The surface this nanobody covers on the flagellar protein FliT, from Cerasibacillus, is mostly helical, with acidic side chains scattered among leucines, valines and a phenylalanine. Every structure and outcome here reflects a computer model's view of that interface, and none comes from the lab.

The target sequence: MQAVQVVYELTLDMLHLLQKRQHIERHDVIEQLTHFIEEREQVLRKLSPPYSQDELKIGQKIISLNKLIEQEMYALFTELKQDMKQTKRQRKSTHSYVNPYRSVQTNDGMFMDQKK

The starting nanobody: QVQLQESGGGLVQAGGSLRLSCAASGRTIGIRRMGWFRQAPGKEREFVATISVYSGTTYYTDSVKGRFTISRDNAKNTVYLQMNSLKPDDTAVYYCAAATSYSRDPDEPDAYDYWGQGTQVTVSS

Folding the sequences together gives this model.
């Protein structure tokens, strides 16, 4: 399977996990989201230019899905903040989602690993 | 940590239909794909179909496209294989499988970490 197709599948799964989060325990959502992010970063390291027309087309779908994921992540973190205000007992271990593809969008419409 | 249990196999005449079920139990939250493989006597285990748990994206081997449909009940952690227009060549033991990562191709058996015990499907002429 082509690496860009794997990134697309992971990105779809991340979005749908987030969209269905009300049916899943909060800590399980966070755990799976972390695993998706890590797995996606590993597959991204396999992508390099030049990109084929098919890769660019799939990459544009990934960019669109990432925008929706960012919206859902914002909603999730807002919900976590509200839950913490209500209970006041849990805190401390939250990390912001970092979209590893933001810096790639301006060139070929393609993604690359930007961890550094 | 994940147990898979198939059901719904049996004997059916050519042209008939069967619906297989696979229930997952245990720590199922980490499952990324659930799918079906089959093994006919004297042959290697072959890929049939798989579905991505969260997105519902499906893949099928060419010989079953248009005849088989894989689906999932999100609430029950159960995957189904609706098999229509069955042929004698579809006779095999059907195995449910679950993958916990996308690191390998979905049509390869080694992409799957958990396996059921199989259910027999026999299609008579």
């Amino acid at each position: 399977m082509q690496a860009v197709q794997v990134v697309y599948e992971l990105t779809l799964d991340m979005l749908h996990l987030l969209q269905k989060r009300q049916h899943i325990e909060r800590h399980d959502v966070i755990e799976q989201l972390t695993h998706f992010i890590e797995e996606r970063e590993q597959v991204l390291r396999k992508l390099s230019p030049p990109y084929s027309q098919d890769e660019l087309k799939i990459g544009q779908k990934i960019i669109s899905l990432n925008k929706l994921i960012e919206q859902e992540m914002y909603a999730l973190f807002t919900e976590l903040k509200q839950d913490m205000k209500q209970t006041k007992r849990q805190r401390k271990s939250t990390h912001s989602y970092v979209n590893p593809y933001r810096s790639v969008q301006t060139n070929d419409g393609m993604f690359m690993d930007q961890k550094k | 940590q994940v147990q898979l249990q198939e059901s719904g196999g049996g004997l059916v005449q050519a042209g008939g239909s069967l619906r297989l079920s696979c229930a997952a139990s245990g720590r199922t939250i980490g499952i990324r794909r659930m799918g079906w493989f089959r093994q006919a006597p004297g042959k290697e285990r072959e890929f049939v179909a798989t579905i991505s748990v969260y997105s519902g994206t499906t893949y099928y081997t060419d010989s079953v496209k248009g005849r088989f449909t894989i689906s999932r009940d999100n609430a029950k952690n159960t995957v189904y294989l609706q098999m229509n227009s069955l042929k004698p060549d579809d006779t095999a033991v059907y195995y449910c499988a679950a993958a916990t990562s996308y690191s390998r191709d979905p049509d390869e058996p080694d992409a799957y970490d958990y396996w059921g015990q199989g259910t027999q499907v026999t299609v008579s002429s």

Numbering runs sequentially along each chain, without an antibody scheme. Mutations are always in the binder, and each step is made on, and compared with, the best design so far: the incumbent.

What is the binding outcome of I29→H together with Y102→F?

Prediction: a reduction. In the starting design, I29 in CDR1 rests against target D28 and Q32, while Y102 in CDR3 touches target L10 and hydrogen-bonds to D13 and, through a backbone contact, E39. The mutations make one site more polar and strip a hydroxyl from the other. The variant cannot be placed reliably, and either change could be responsible.

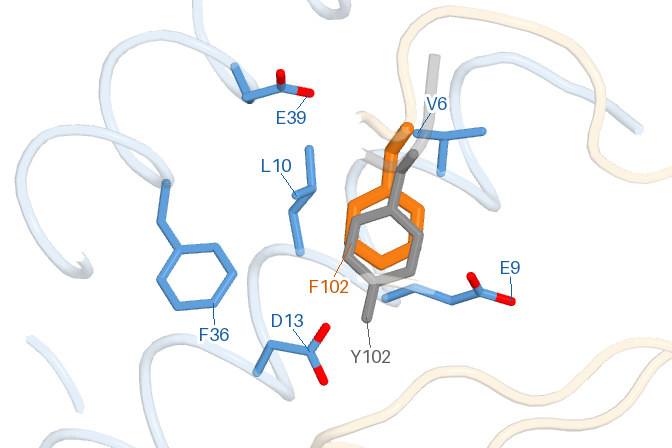
Y102→F near target L10, D13 and E39, with the old side chain in gray, the new one in orange and target residues in blue. In every panel, a dashed line is a polar contact in that particular model; the text follows the consensus of the predictions, so the two can differ.

Is D105→F an improvement on the incumbent?

Prediction: no, roughly equal. D105 in CDR3 touches target M1 and hydrogen-bonds to its backbone. Phenylalanine gives up that bond but spreads across target M1, Q2 and V6, perhaps an even trade. The starting design stays.

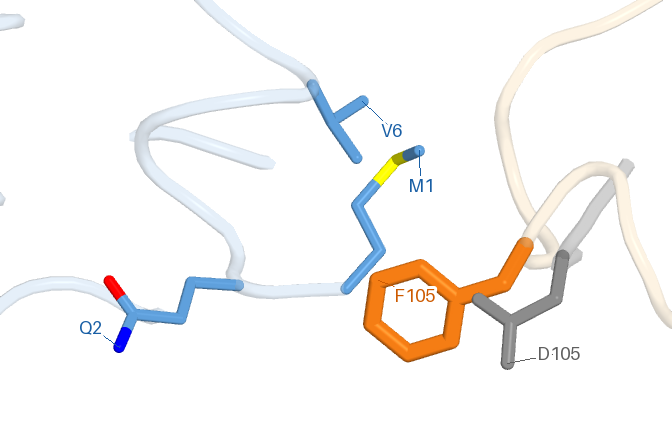
D105→F beside target M1, Q2 and V6.

Do T57→I and P106→V bring stronger predicted binding?

Prediction: yes, stronger. T57 in CDR2 only grazes target E9 and L12, whereas the larger, greasier isoleucine settles against both. In CDR3, valine touches target M1 as proline did. Binder S52 gains a hydrogen bond to target D13 as Y102 loses its own, and binder R104 gains one to the backbone of target M1. The snugger isoleucine is a plausible cause, though the mutations are not tested apart. Both carry forward.

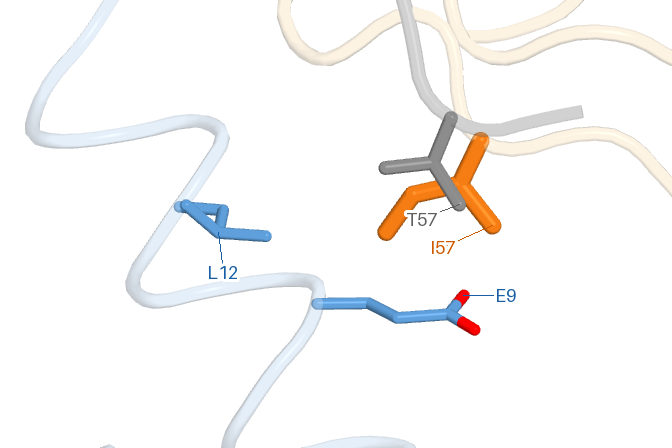
T57→I beside target E9 and L12.

Suppose S55→T is introduced. Is binding expected to drop?

Prediction: yes, steeply. S55 in CDR2 lies against target L12 and holds D13 with side-chain and backbone hydrogen bonds. Threonine keeps the hydroxyl, yet no dependable binding mode emerges. Its extra methyl may crowd a tight spot or disturb the loop's shape.

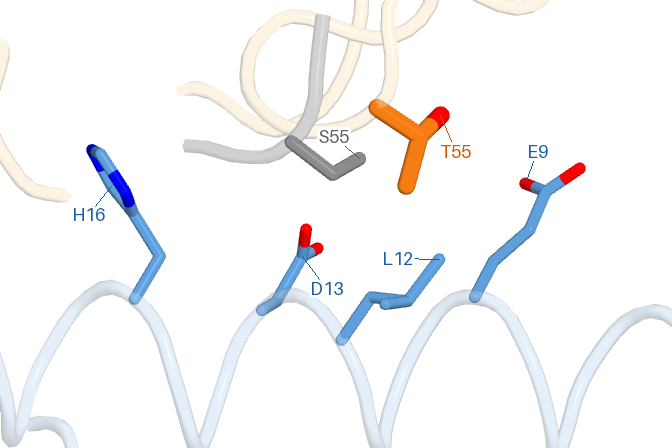
S55→T among target E9, L12, D13 and H16.

Do R27→F and I29→L make the binder less effective in the model?

Prediction: yes, less effective. In CDR1, R27 forms salt bridges with target D28 and E31, and I29 now leans on target I24 and D28. Phenylalanine cannot pair with those acids, and leucine branches differently from isoleucine. The lost charge is a natural suspect, but with the variant's placement uncertain, blame cannot be divided.

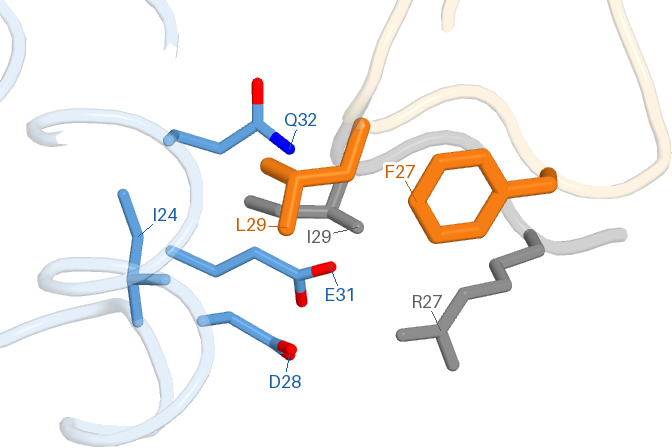
R27→F and I29→L near target I24, D28, E31 and Q32.

Is I29→S beneficial, detrimental or neutral?

Prediction: detrimental. Serine gives up isoleucine's contact with target I24 and D28 and makes a backbone hydrogen bond with Q32. Binder S55 gains some packing, but R27 loses its salt bridge to target E31, and binder Y54 and Y59 slip off target H16 and M1, respectively. Isoleucine's shape may help seat its neighbors too.

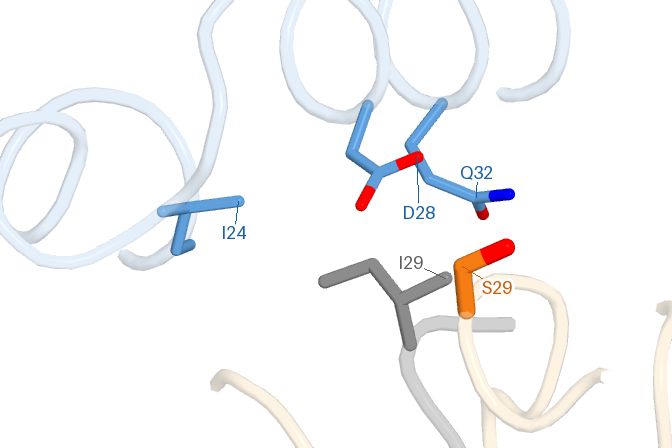
I29→S near target I24, D28 and Q32.

What happens to predicted binding with R33→H and Y54→E?

Prediction: a large reduction. R33 in CDR1 merely brushes target E9, but Y54 in CDR2 lies across target D13, H16, L17 and F36. The model finds no convincing arrangement for the variant. Replacing a broad ring with an acid beside target D13 looks costly, although losing the arginine's charge may also contribute.

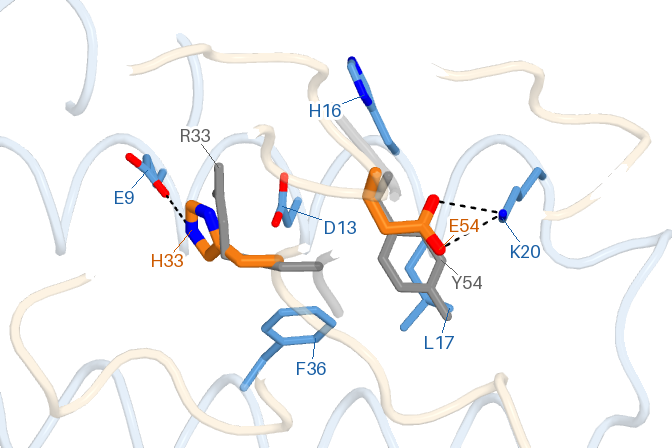
Y54→E and R33→H near target E9, D13, H16, L17 and F36.

Does Y59→M improve on the incumbent?

Prediction: no, a step backward. Y59 in CDR2 touches target M1 and E9 and hydrogen-bonds to the latter. Methionine is flexible and offers no hydrogen-bond donor, which may matter beside an acid, but the modelled complex is too uncertain to show what it does.

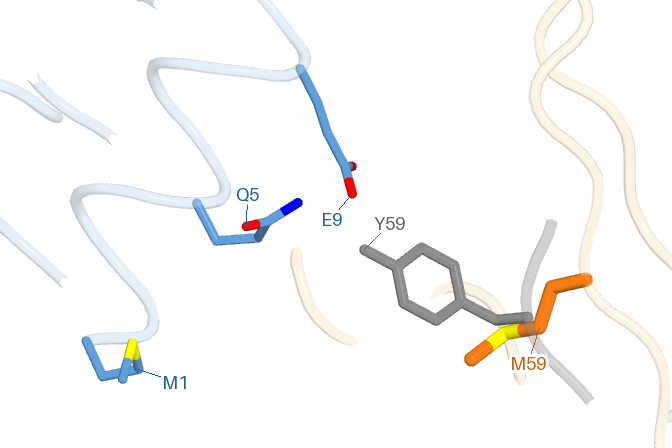
Y59→M near target M1, Q5 and E9.

Does Y102→R give stronger predicted binding than the incumbent?

Prediction: yes, it does. The tyrosine at this point rests on target V6 and L10. Arginine keeps both contacts and adds a salt bridge to target E9 and a backbone hydrogen bond with E39. Its long hydrocarbon stem and charged tip seem well matched to a greasy patch bordered by acids. Binder Y54 loses touch with target H16, and V106 with target M1, but the mutation is kept.

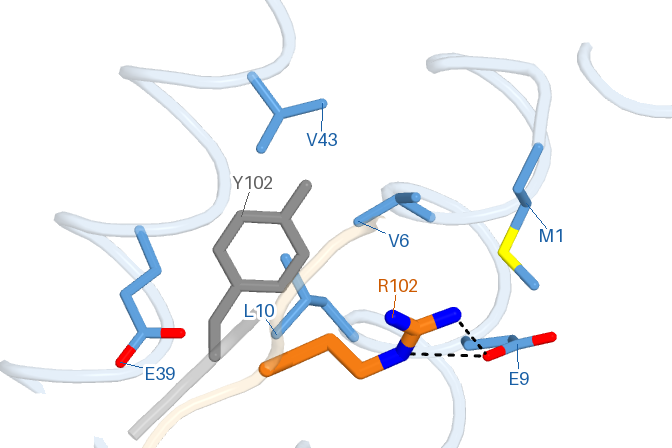
Y102→R among target V6, E9, L10 and E39.

If Y54→N is introduced, is binding predicted to fall?

Prediction: yes, sharply. The tyrosine covers target D13, L17 and F36, and with asparagine the binder has no trustworthy position on the target. This mutation comes alone, so the loss belongs to position 54. A small polar side chain probably cannot cover the hydrophobic L17 and F36.

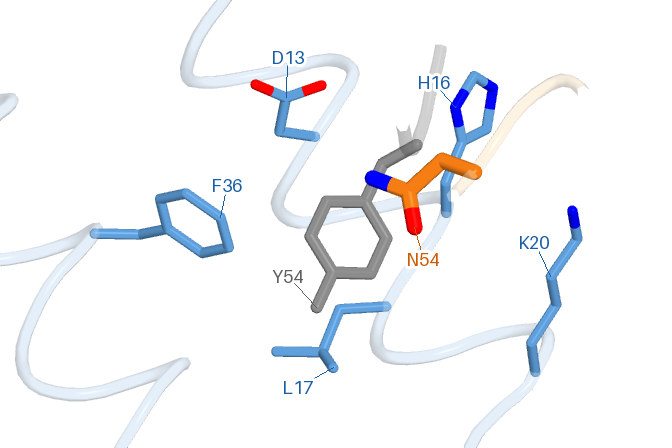
Y54→N near target D13, L17 and F36.

Do Y54→F and Y59→S leave the binder less effective in the model?

Prediction: yes, much less. Phenylalanine preserves the ring that faces target D13, L17 and F36 but drops the hydroxyl. Serine is probably too short to reproduce Y59's contacts with target M1 and E9. The docking becomes unreliable, and the paired change leaves open whether phenylalanine alone would serve at 54.

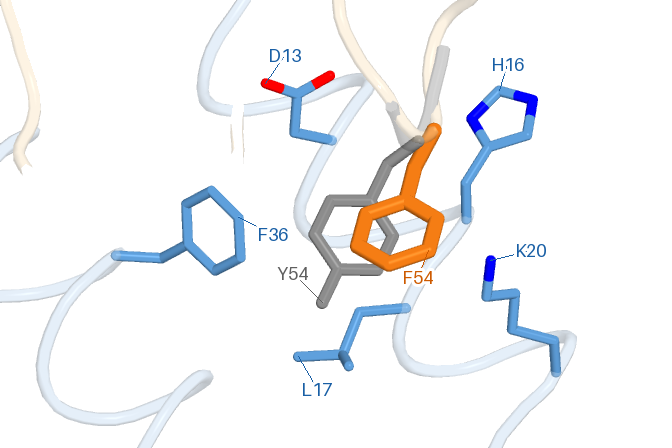
Y54→F near target D13, L17 and F36, with the variant overlaid on the earlier design's pose.

With R102 in place, which label fits I29→S: beneficial, detrimental or neutral?

Prediction: strongly detrimental. Isoleucine's contact with target I24 and D28 is again at stake, and this time the model cannot settle on a complex. The arginine in CDR3 does not rescue the mutation, and the contacts do not explain why the penalty is larger.

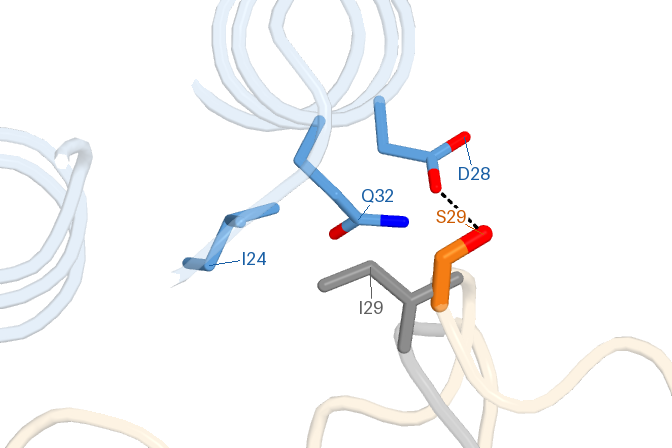
I29→S in the R102 design, near target I24, D28 and Q32.

What is the binding outcome of S52→L with I57→N?

Prediction: a large reduction. In CDR2, S52 hydrogen-bonds to target D13, and I57 sits against target E9 and L12. The mutations reverse the chemistry at both sites, putting a bulky hydrocarbon by the acid and an amide by the leucine. Either mismatch could explain why no credible fit is found.

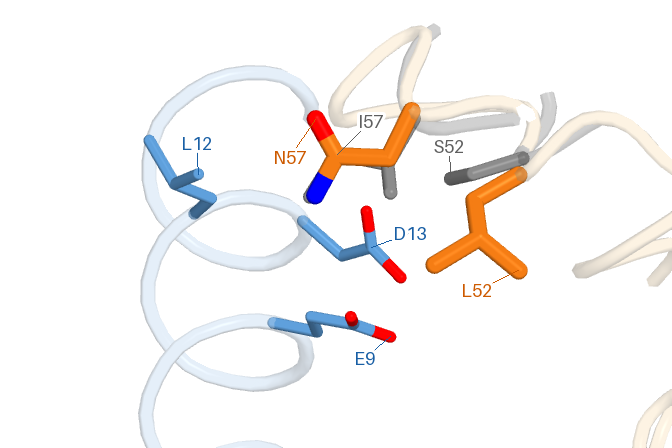
S52→L and I57→N near target E9, L12 and D13, with the variant overlaid on the earlier design's pose.

Is S103→L better than the incumbent?

Prediction: yes, an improvement. S103 in CDR3 has no lasting contact with the target, while leucine reaches target E39 and Q42. Both have polar tips but hydrocarbon stems, which likely give leucine a surface to lie on. L103 joins the incumbent.

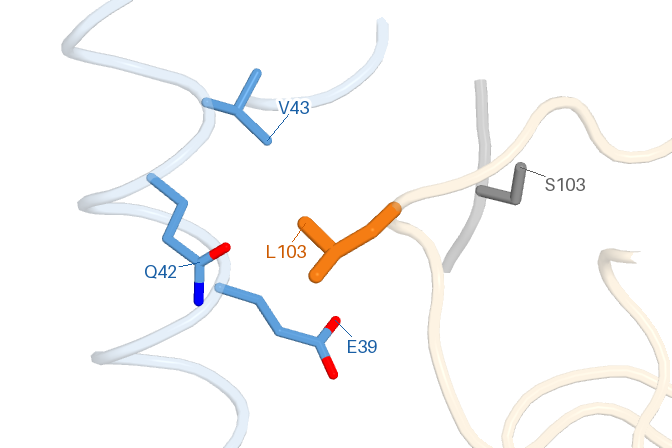
S103→L beside target E39, Q42 and V43.

Does L103→G strengthen predicted binding?

Prediction: no, it weakens greatly. Glycine removes the side chain that meets target E39 and Q42, and the binder's placement becomes doubtful. Since serine supported a complex without steady contact here, glycine's extra backbone freedom may also unsettle CDR3.

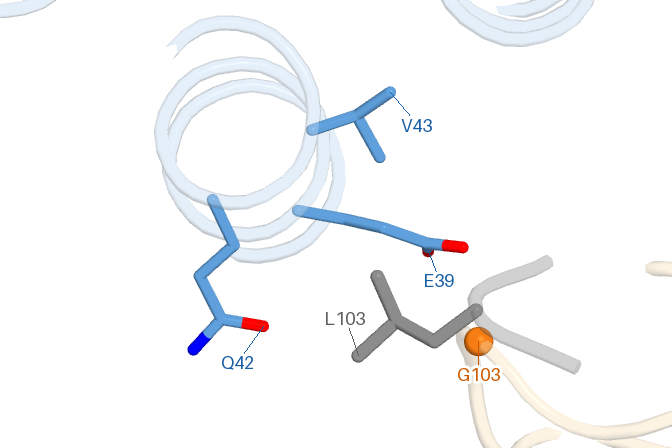
L103→G near target E39, Q42 and V43.

Assume R32→L and S101→A are introduced. Is binding expected to drop?

Prediction: yes, by a wide margin. R32 in CDR1 touches target F36 and forms a salt bridge with E39, which S101 in CDR3 just skims. Together the mutations remove a charge and a hydroxyl near that acid. No reliable complex results, and this step cannot separate their effects.

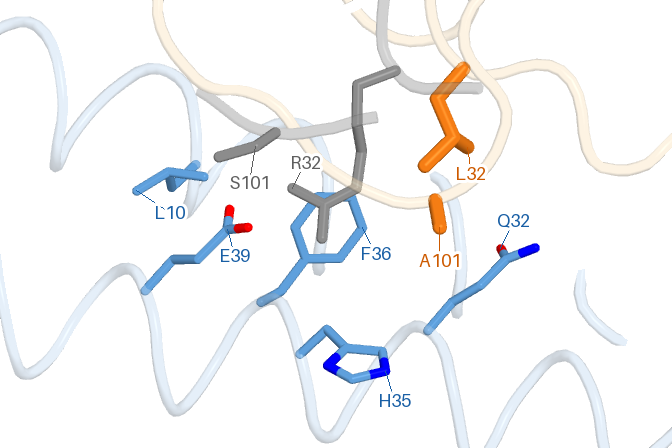
R32→L and S101→A near target H35, F36 and E39.

Does Y59→K make the binder less effective in the model?

Prediction: no, about equally effective. Tyrosine touches and hydrogen-bonds to target E9, while lysine makes no persistent contact at all. That bond therefore looks dispensable in this design. Lysine's charge may suit the acidic surroundings better than methionine did in an earlier incumbent, but the contacts do not settle it. Y59 stays.

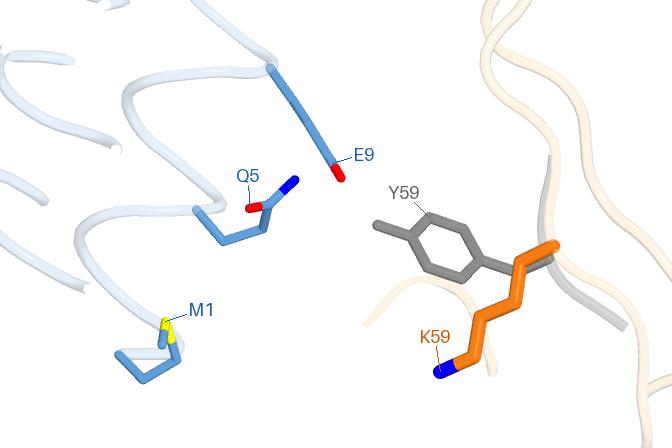
Y59→K near target M1, Q5 and E9.

Choose a label for R32→L with M34→V: beneficial, detrimental or neutral?

Prediction: beneficial. Leucine keeps the contact with target F36, a good hydrophobic partner, and gives up the salt bridge to E39. Position 34 in CDR1 has no steady target contact before or after, so any effect is presumably indirect. Binder T100 gains a backbone hydrogen bond with target H35, while framework R72 comes close to the like-charged target K20. L32 is evidently tolerated here, which casts suspicion on S101→A in the earlier pairing, though V34 might instead be compensating. Both mutations are kept.

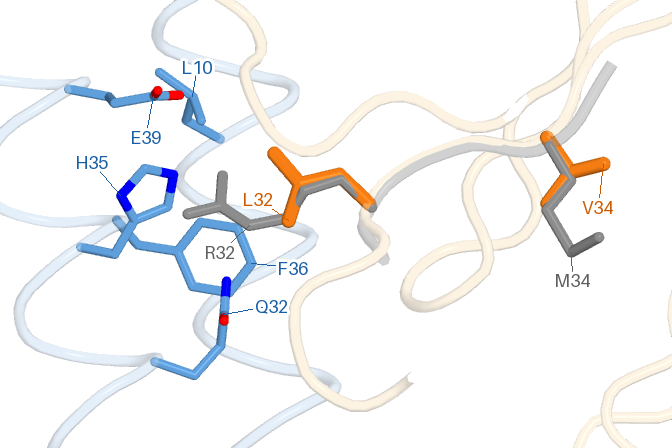
R32→L and M34→V, with target H35, F36 and E39.

That incumbent is the best design overall. It carries R32→L, M34→V, T57→I, Y102→R, S103→L and P106→V, and is predicted to bind far better than the start, with a confidently modelled interface.

The final sequence: QVQLQESGGGLVQAGGSLRLSCAASGRTIGILRVGWFRQAPGKEREFVATISVYSGITYYTDSVKGRFTISRDNAKNTVYLQMNSLKPDDTAVYYCAAATSRLRDVDEPDAYDYWGQGTQVTVSS

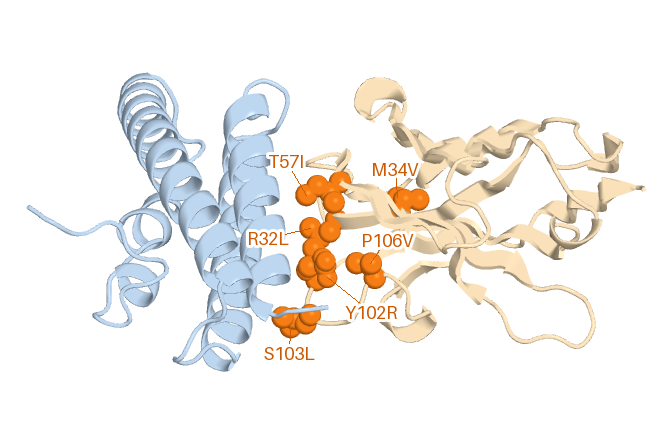
The whole final complex, with the target pale blue, the binder pale orange and side chains that differ from the start as orange spheres.

For this target, the predictions favor a binder that covers hydrophobic surface while offering charges or hydroxyls to the nearby acids. In CDR2, that means tyrosine at 54 over target L17 and F36, and a small serine at 55 bonding to target D13. In CDR3, it means arginine at 102, spanning target V6, L10 and E9, and leucine at 103 against target E39 and Q42. In CDR1, isoleucine at 29 is preferred beside target I24 and D28.

Support is less direct for residues changed only in pairs: binder R27 by target D28 and E31, L32 on F36, S52 by D13, I57 on L12, and S101, which hydrogen-bonds to E39 in the final model. Binder position 105 accepts phenylalanine and 59 accepts lysine, without clear gain. The predictions argue against small polar residues at 29 or 54, threonine at 55, methionine at 59 and glycine at 103.